# Editing a helical minibinder against the flagellar protein FliT

The target was FliT from Chloroflexota, possibly one domain of the full protein: MTDLGTLRQHQLLTRLLGLARRQGEALRQDRLDEFLALMDLREQIITELVAIERESPPANVLPLPTIKPTGADPDVRAALRGLVRSILEQDDANEQALRAQMGAVRDAVVQLDRGAVAGRGYAATLARPQAGSAVDRQC

The starting design was a minibinder of 68 residues: VEEEEEDELEEREEEAEEAFSAALQFLKDRGDDPPAILKVLFISWIYLRGIAEFYRLLLLLLLRRRRA

A model of the two together, with the target as the first chain:
Amino acid sequence: MTDLGTLRQHQLLTRLLGLARRQGEALRQDRLDEFLALMDLREQIITELVAIERESPPANVLPLPTIKPTGADPDVRAALRGLVRSILEQDDANEQALRAQMGAVRDAVVQLDRGAVAGRGYAATLARPQAGSAVDRQC
Amino acid sequence: VEEEEEDELEEREEEAEEAFSAALQFLKDRGDDPPAILKVLFISWIYLRGIAEFYRLLLLLLLRRRRA
């Protein structure tokens, strides 16, 4: 009985780790839409994990052989914790990749807004000090 | 003006980054508690999804700015 809940948690965490790694691949391939689709799949897994914690309080409501992360076999607890650690490490790497890609895009947007692209604010915003007629460009 | 909107986006991103990093580190330090572990996974998911959605909005803004 408790094996079913622990097995389910292990399966869900294993899938979550796999999804997190696929998200890393998606970022390296510049596939943000795939990254977001994988977030939807992760949401389903997290929801199931939360539901297991809430609907099957193992310690004080259910029969003896319930899943108690602290009361479970230490090897099982270590395995679950290792999966969570790996997921968090992968998420940290994915965060860093997202931030790097966002930085580049944010800079591009800022440059366009400030008229760095050949736009209406480009040379005009610099015209006063650049007024070449004021320096040596005069006719 | 347009720069105000983009400046606020940049500032929000930086503040969110610092806050999320601090929260994640704090929860990792408490990570042996099963409820805390699940909360850390949930917070990480929320944060990453928020960053990625914001990134998608930045990409859409870039595309609109280039077409306009």
């Amino acid at each position: 009985m408790t094996d079913l809940g622990t097995l389910r948690q292990h399966q869900l965490l294993t899938r979550l780790l796999g999804l997190a790694r696929r998200q890393g691949e998606a970022l390296r391939q510049d596939r943000l839409d795939e990254f977001l689709a994988l977030m939807d799949l992760r949401e389903q897994i997290i929801t199931e994990l939360v539901a297991i914690e809430r609907e099957s309080p193992p310690a004080n409501v259910l029969p003896l052989p319930t899943i108690k992360p602290t009361g479970a076999d230490p090897d099982v607890r270590a395995a679950l914790r290792g999966l969570v650690r790996s997921i968090l490490e992968q998420d940290d790497a994915n965060e860093q990749a997202l931030r790097a890609q966002m930085g580049a895009v944010r800079d591009a947007v800022v440059q366009l807004d400030r008229g760095a692209v050949a736009g209406r604010g480009y040379a005009a915003t610099l015209a006063r000090p650049q007024a070449g007629s004021a320096v040596d460009r005069q006719c | 003006v347009e720069e105000e909107e983009e400046d606020e986006l940049e500032e929000r991103e930086e503040e969110a980054e610092e806050a999320f990093s601090a929260a994640l580190q704090f929860l990792k330090d408490r990570g042996d508690d099963p409820p805390a572990i699940l909360k850390v996974l949930f917070i990480s998911w929320i944060y990453l999804r928020g960053i990625a959605e914001f990134y998608r909005l930045l990409l859409l803004l870039l595309l609109r700015r280039r077409r306009a």

The site was almost entirely helical. The binder's second helix lay along a hydrophobic stretch of FliT that included Leu32, Leu36, Met39, Val84, Leu88, Leu98, Met102 and Val105, with charged target residues such as Glu43, Glu53, Asp91 and Asp113 alongside. All structures and binding changes described here came from computational prediction, and none was measured. Each candidate was made from, and compared with, the best design so far, called the working design.

## F42R and L59R

Binder Phe42 only grazed target Ile46, while Leu59 packed against the target's Leu32 and Val105. Replacing both with arginine was predicted to strengthen binding, and this candidate became the working design. Arg42 remained peripheral, but Arg59 kept the Leu32 contact and formed a salt bridge with target Asp30. That charge pair was the likelier source of the gain, although neither edit was tested alone.

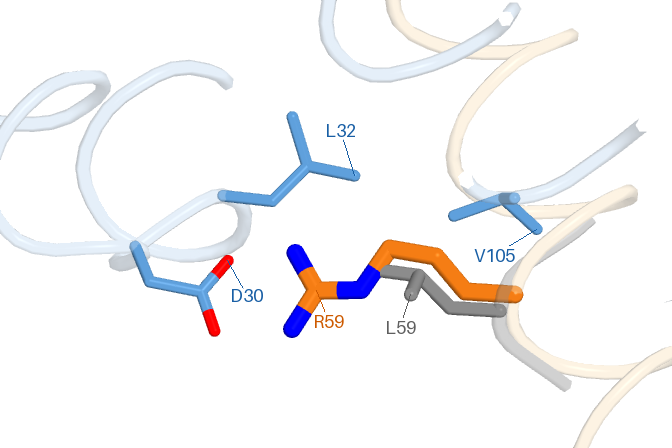
L59R beside target Asp30, Leu32 and Val105, with the old side chain gray, the new one orange and the target's residues blue. These views use one predicted model apiece and draw its polar contacts as dashes; some don't hold up in repeat predictions, and the text doesn't count them.

## V40Q and Y55E

Binder Val40 rested on target Leu88. Tyr55 contacted the target's Leu32, Leu98, Met102 and Val105 and hydrogen-bonded to Gln101. The candidate came out behind in the prediction and was dropped. The pose shifted, and although Gln40 still reached Leu88, Glu55 lost Leu98, Val105 and the hydrogen bond. Placing a carboxylate and an amide against nonpolar surface probably carried a desolvation cost.

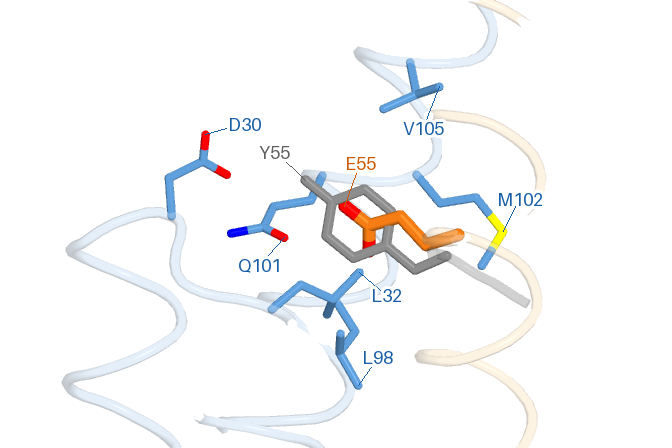
Y55E among target Leu32, Leu98, Gln101, Met102 and Val105.

## L41G and L62P

Both binder leucines lay in the second helix, Leu41 against target Val84 and Ile87, and Leu62 against Val105, Ala108 and Val109. These edits were predicted to weaken binding severely and were discarded. The candidate could not be placed reliably on the target. Glycine removes side-chain packing and proline interrupts helical hydrogen bonding, so either could have been responsible.

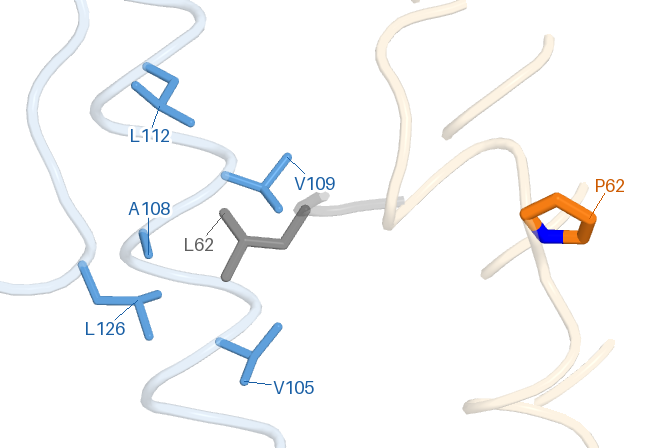
L62P, overlaid on the earlier design's pose, near target Val105, Ala108 and Val109.

## R66L

Near the binder's C-terminus, Arg66 made only marginal contact with target Leu112. Leucine left predicted binding essentially unchanged and was not adopted. It did pack against Leu112, but a contact so close to the helix end apparently added little.

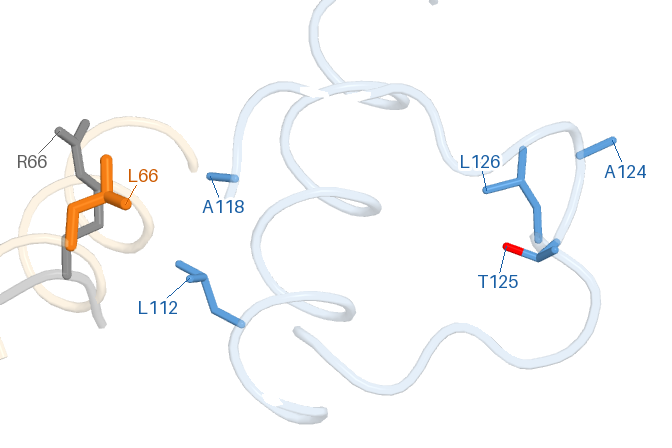
R66L with target Leu112, Ala118 and Leu126.

## L38I and Y47F

Binder Leu38 lay against the target's Leu49, Val50 and Glu53. Tyr47 packed on target Glu95 and hydrogen-bonded to both Glu95 and Arg99. The candidate came out level in the prediction, so the working design stood. In a shifted pose, Ile38 kept the same neighbours and Phe47 retained the packing without the hydrogen bonds, suggesting that the hydroxyl was dispensable.

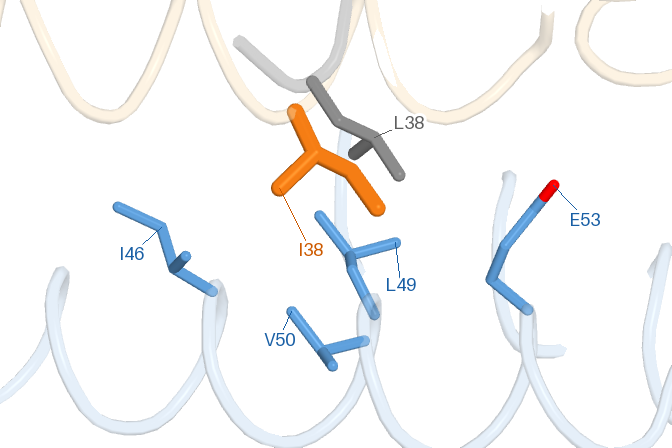
L38I beside target Ile46, Leu49, Val50 and Glu53.

## P34M

At the start of the second helix, binder Pro34 brushed the target's Glu53 and Arg77. Methionine came out ahead in the prediction and was carried forward. It packed against target Gln9 and Glu53, presumably because its long, flexible side chain covered surface beyond the reach of the proline ring.

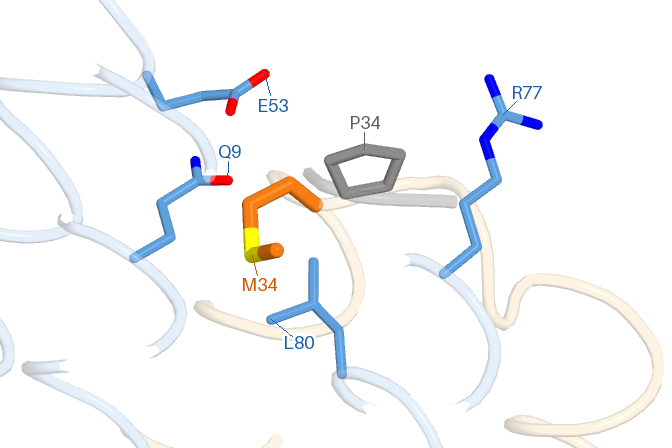
P34M with target Gln9, Glu53, Arg77 and Leu80.

## S44Q and R49A

Binder Ser44 hydrogen-bonded to target Asp91, and Arg49 formed a salt bridge with target Asp40. Together the edits were predicted to weaken binding, and neither was kept. Gln44 met Asp91 without a hydrogen bond, Ala49 scarcely reached target Met39, and binder Ala52 and Arg65 also lost packing. Glutamine may have been too long for serine's role, or alanine too small to cover the neighbouring surface.

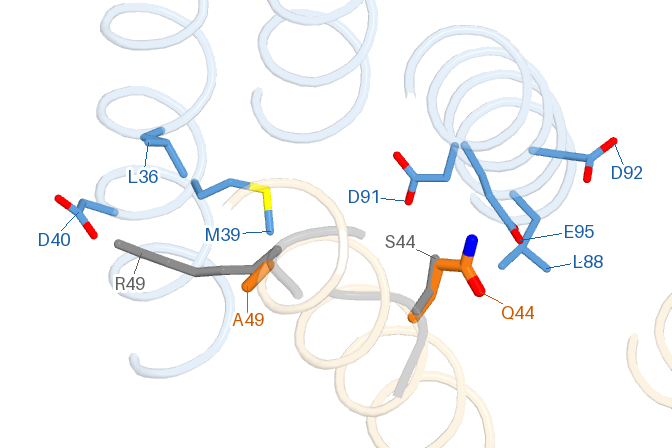
S44Q and R49A with target Met39, Asp40 and Asp91.

## L38I and R49Y

Binder Leu38 still contacted target Leu49, Val50 and Glu53, and Arg49 still paired with target Asp40. Predicted binding hardly moved with these edits, which were set aside. Ile38 held Leu49 and Val50, while Tyr49 exchanged the salt bridge for packing on target Leu36 and Met39. The bridge therefore seemed replaceable, at least by a large side chain.

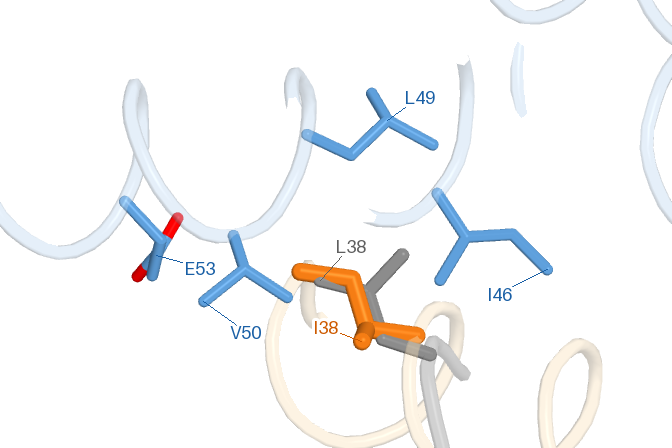
L38I near target Leu49, Val50 and Glu53.

## G31I, P35V and L48Q

Gly31, in the binder's loop, lay at the fringe of target Arg81. Pro35 packed against target Glu53, and Leu48 against Asp91 and Glu95. This candidate fell far behind in the prediction and was rejected. Ile31 reached target Val84, Val35 kept Glu53, and Gln48 added a hydrogen bond to the Asp91 backbone. However, binder Ser44 and Tyr47 lost their hydrogen bonds to Asp91 and Glu95, respectively. That disturbance may have contributed, but the contacts did not explain so large a drop.

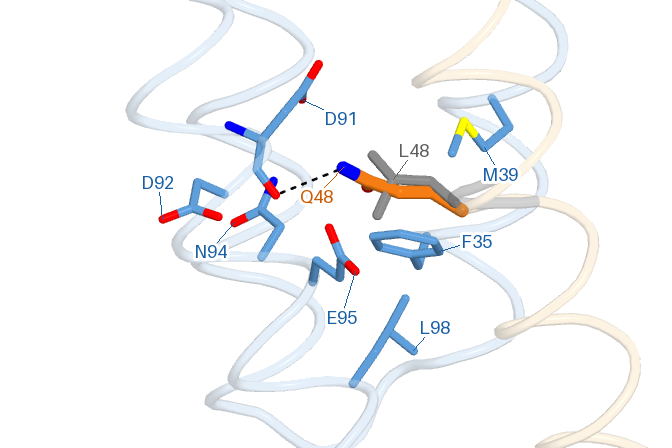
L48Q among target Met39, Asp91, Glu95 and Leu98.

## M34L and R65N

Binder Met34 spanned target Gln9 and Glu53, while Arg65 packed on target Leu112 and paired with Asp113. The prediction put this candidate behind, and it went no further. The pose moved, Leu34 lost Gln9, and Asn65 gave up the salt bridge, only skimming target Val109 and Leu112. The shorter side chains probably loosened both ends of the helix.

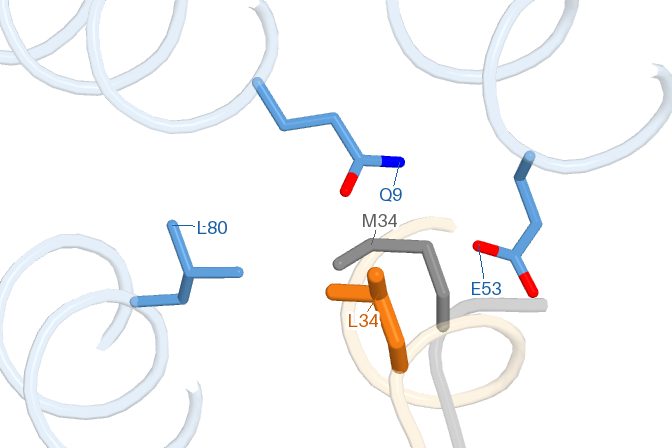
M34L beside target Gln9, Glu53 and Leu80.

## G31P, L38I and W45R

Binder Gly31 grazed target Arg81, and Leu38 contacted Leu49, Val50 and Glu53. Trp45 packed against the target's Met39, Glu43 and Ile46 and hydrogen-bonded to the Met39 backbone. The combination was predicted to strengthen binding, and all three edits entered the working design. Pro31 remained marginal, and Ile38 held Leu49 and Val50. Arg45 preserved the backbone hydrogen bond and added a salt bridge to Glu43, while binder Arg42 settled onto Ile46. Some packing was lost farther along the helix. The new charge pair plausibly helped, though proline may also have stiffened the loop.

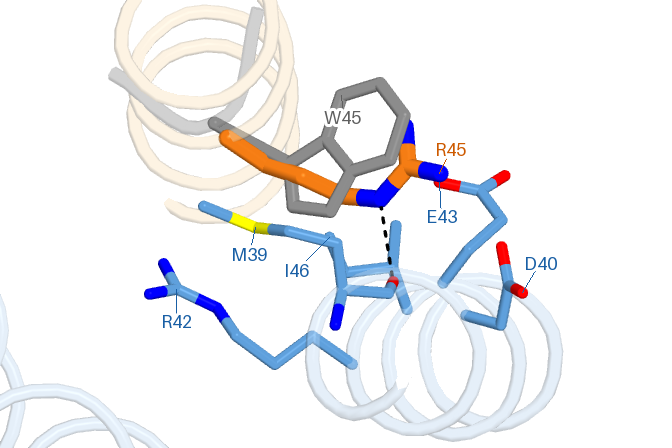
W45R with target Met39, Glu43 and Ile46.

## L48N

Binder Leu48 now packed against the target's Met39, Asp91 and Glu95. Asparagine made no appreciable difference to predicted binding and was not retained. It kept Glu95 and hydrogen-bonded to the Asp91 backbone, perhaps offsetting the lost packing. Polarity at this position thus seemed insufficient to explain the decline of the L48Q candidate.

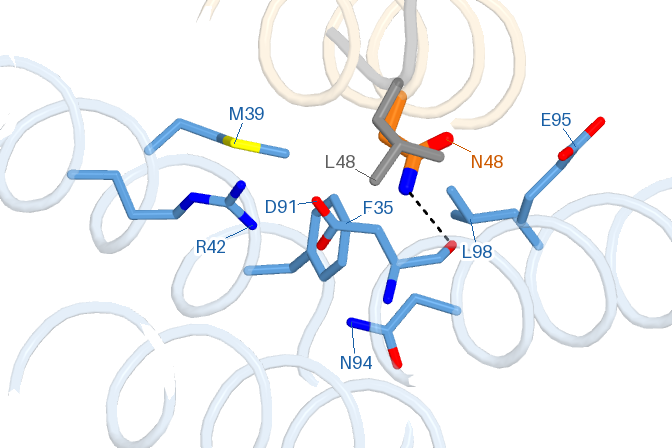
L48N among target Met39, Asp91, Glu95 and Leu98.

## L27F and R65K

Leu27, in the binder's first helix, was just within reach of target Val84, and Arg65 formed a salt bridge with target Asp113. The candidate came out ahead in the prediction and replaced the working design. Phe27 packed against target Val84 and Leu88, Lys65 kept the bridge while packing on Val109 and Asp113, and binder Leu58 gained contact with target Arg106. Better coverage of hydrophobic surface was a likely reason, with the share of each edit unresolved.

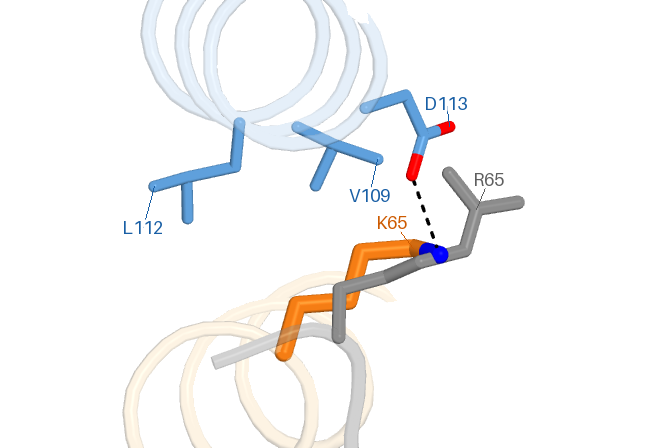
R65K beside target Val109, Leu112 and Asp113.

## M34T, V40W and Y55W

Binder Met34 contacted target Gln9 and Glu53, Val40 rested on Leu88, and Tyr55 occupied the patch around Leu98 and Met102. These edits were predicted to weaken binding sharply and were abandoned. No dependable pose emerged. The tryptophans may have crowded occupied sites, and threonine lacked methionine's reach, but the cause could not be assigned.

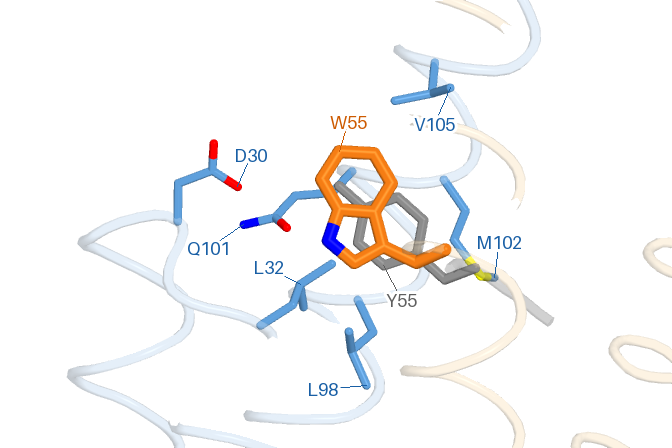
Y55W with target Leu32, Leu98, Gln101, Met102 and Val105.

## L62K

Binder Leu62 lay across the target's Val105, Ala108 and Val109. With lysine there, predicted binding stayed much the same, and the working design was kept. Lys62 maintained all three contacts, probably through its aliphatic stem, and elsewhere binder Glu17 paired with target Arg99.

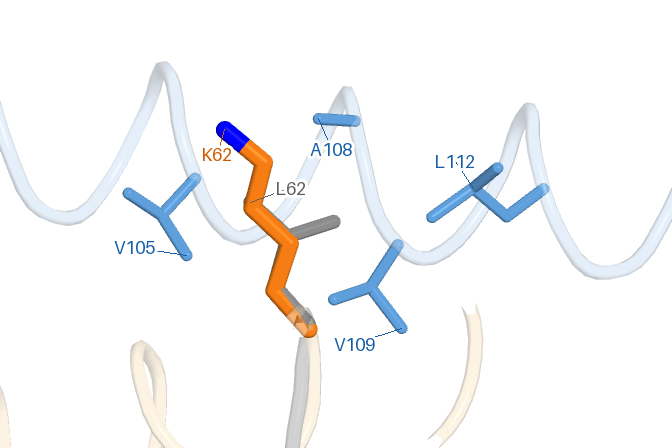
L62K against target Val105, Ala108 and Val109.

## Y55V and R56L

Binder Tyr55 contacted target Leu32, Leu98, Gln101, Met102 and Val105, while Arg56 packed on Leu32 and Leu36. The candidate finished roughly level in the prediction and was not taken forward. Val55 retained only Leu32 and Met102, and Leu56 only Leu32. Binder Leu58 picked up Val105 and Arg59 hydrogen-bonded to Gln101, so neighbours may have compensated for the missing ring.

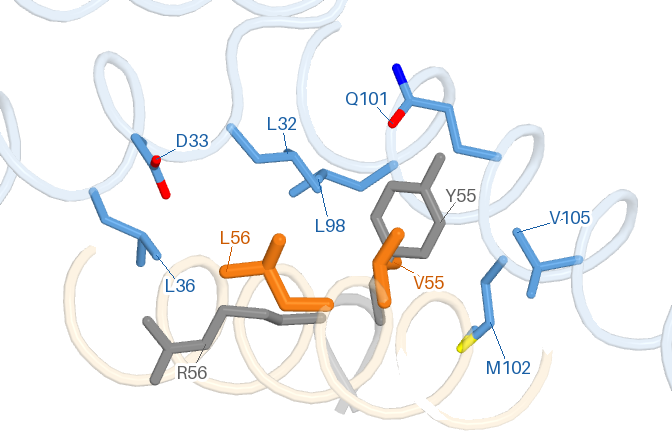
Y55V and R56L with target Leu32, Leu36, Gln101 and Met102.

## F54V and L62K

Binder Phe54 packed on target Met102, and Leu62 on Val105, Ala108 and Val109. The pair had little effect on predicted binding and was left out. Both replacements preserved those contacts, and binder Lys65 gained target Leu112. Since L62K alone had been neutral, position 54 appeared not to need an aromatic ring.

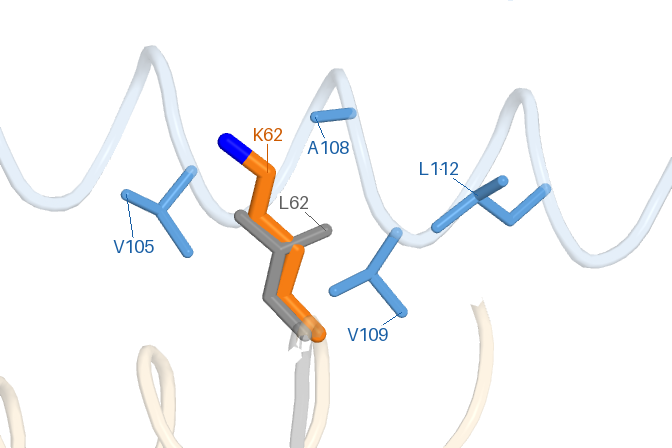
L62K near target Val105, Ala108, Val109 and Leu112.

## P35G

Binder Pro35 rested against target Glu53. Glycine came out neither ahead nor behind in the prediction, and proline stayed. Gly35 nearly lost that contact, but binder Ile38 took it up, while binder Asp33 approached the like-charged Glu53. These local changes may have roughly cancelled.

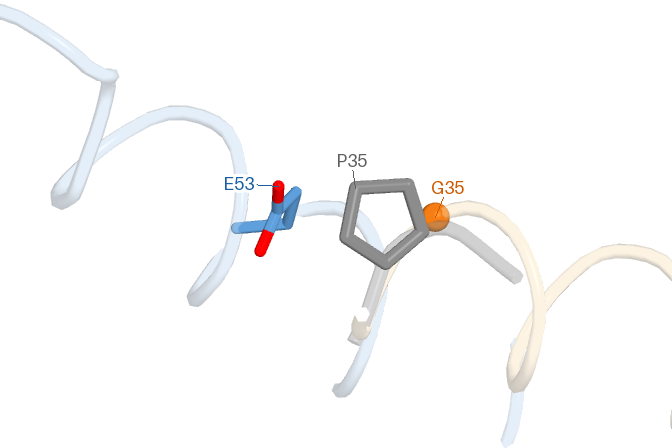
P35G beside target Glu53.

## The final design

The best design overall carried L27F, G31P, P34M, L38I, F42R, W45R, L59R and R65K. It came out far ahead of the starting design in the prediction, with a confidently modelled interface.

Its sequence was: VEEEEEDELEEREEEAEEAFSAALQFFKDRPDDMPAIIKVLRISRIYLRGIAEFYRLLRLLLLRKRRA

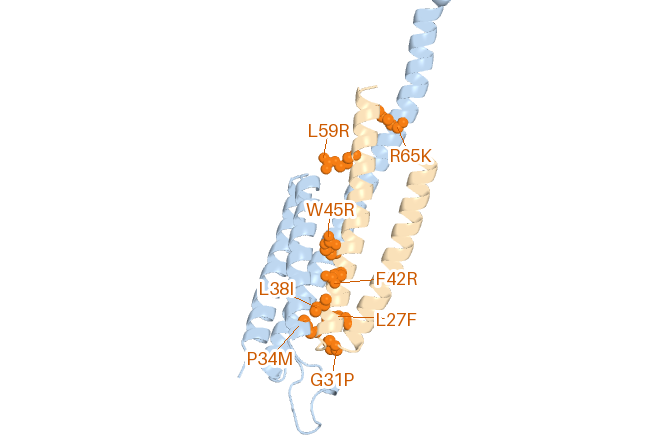
The final complex, with the target pale blue, the binder pale orange and side chains that differ from the start as orange spheres.

## What FliT asks of a binder

The predictions favored an unbroken helix with a largely nonpolar face. Binder Ile37, Val40 and Leu41, joined by Phe27 from the first helix, covered the target's Leu16, Val84, Ile87 and Leu88. Binder Ile51, Ala52, Tyr55 and Leu62 followed the surface from target Phe35 and Leu98 to Val109. The long side chain of binder Met34 extended the interface to target Gln9, the only gain traced to a single edit.

Around this face, the predictions favored long basic side chains opposite target acids: Arg45 with Glu43, Arg59 with Asp30 and Lys65 with Asp113. A small hydrogen-bond donor at binder position 44 appeared to suit target Asp91. Positions 35, 38, 47, 48, 49, 54, 56, 62 and 66 each tolerated a substitution, and position 55 accepted valine alongside R56L.

The features to avoid were inferred from combined edits and so remained less certain. The predictions disfavored candidates with glycine at 41 and proline at 62, glutamine or tryptophan at 40, glutamate or tryptophan at 55, glutamine at 44 with alanine at 49, shorter side chains at 34 and 65, or the combination of G31I, P35V and L48Q.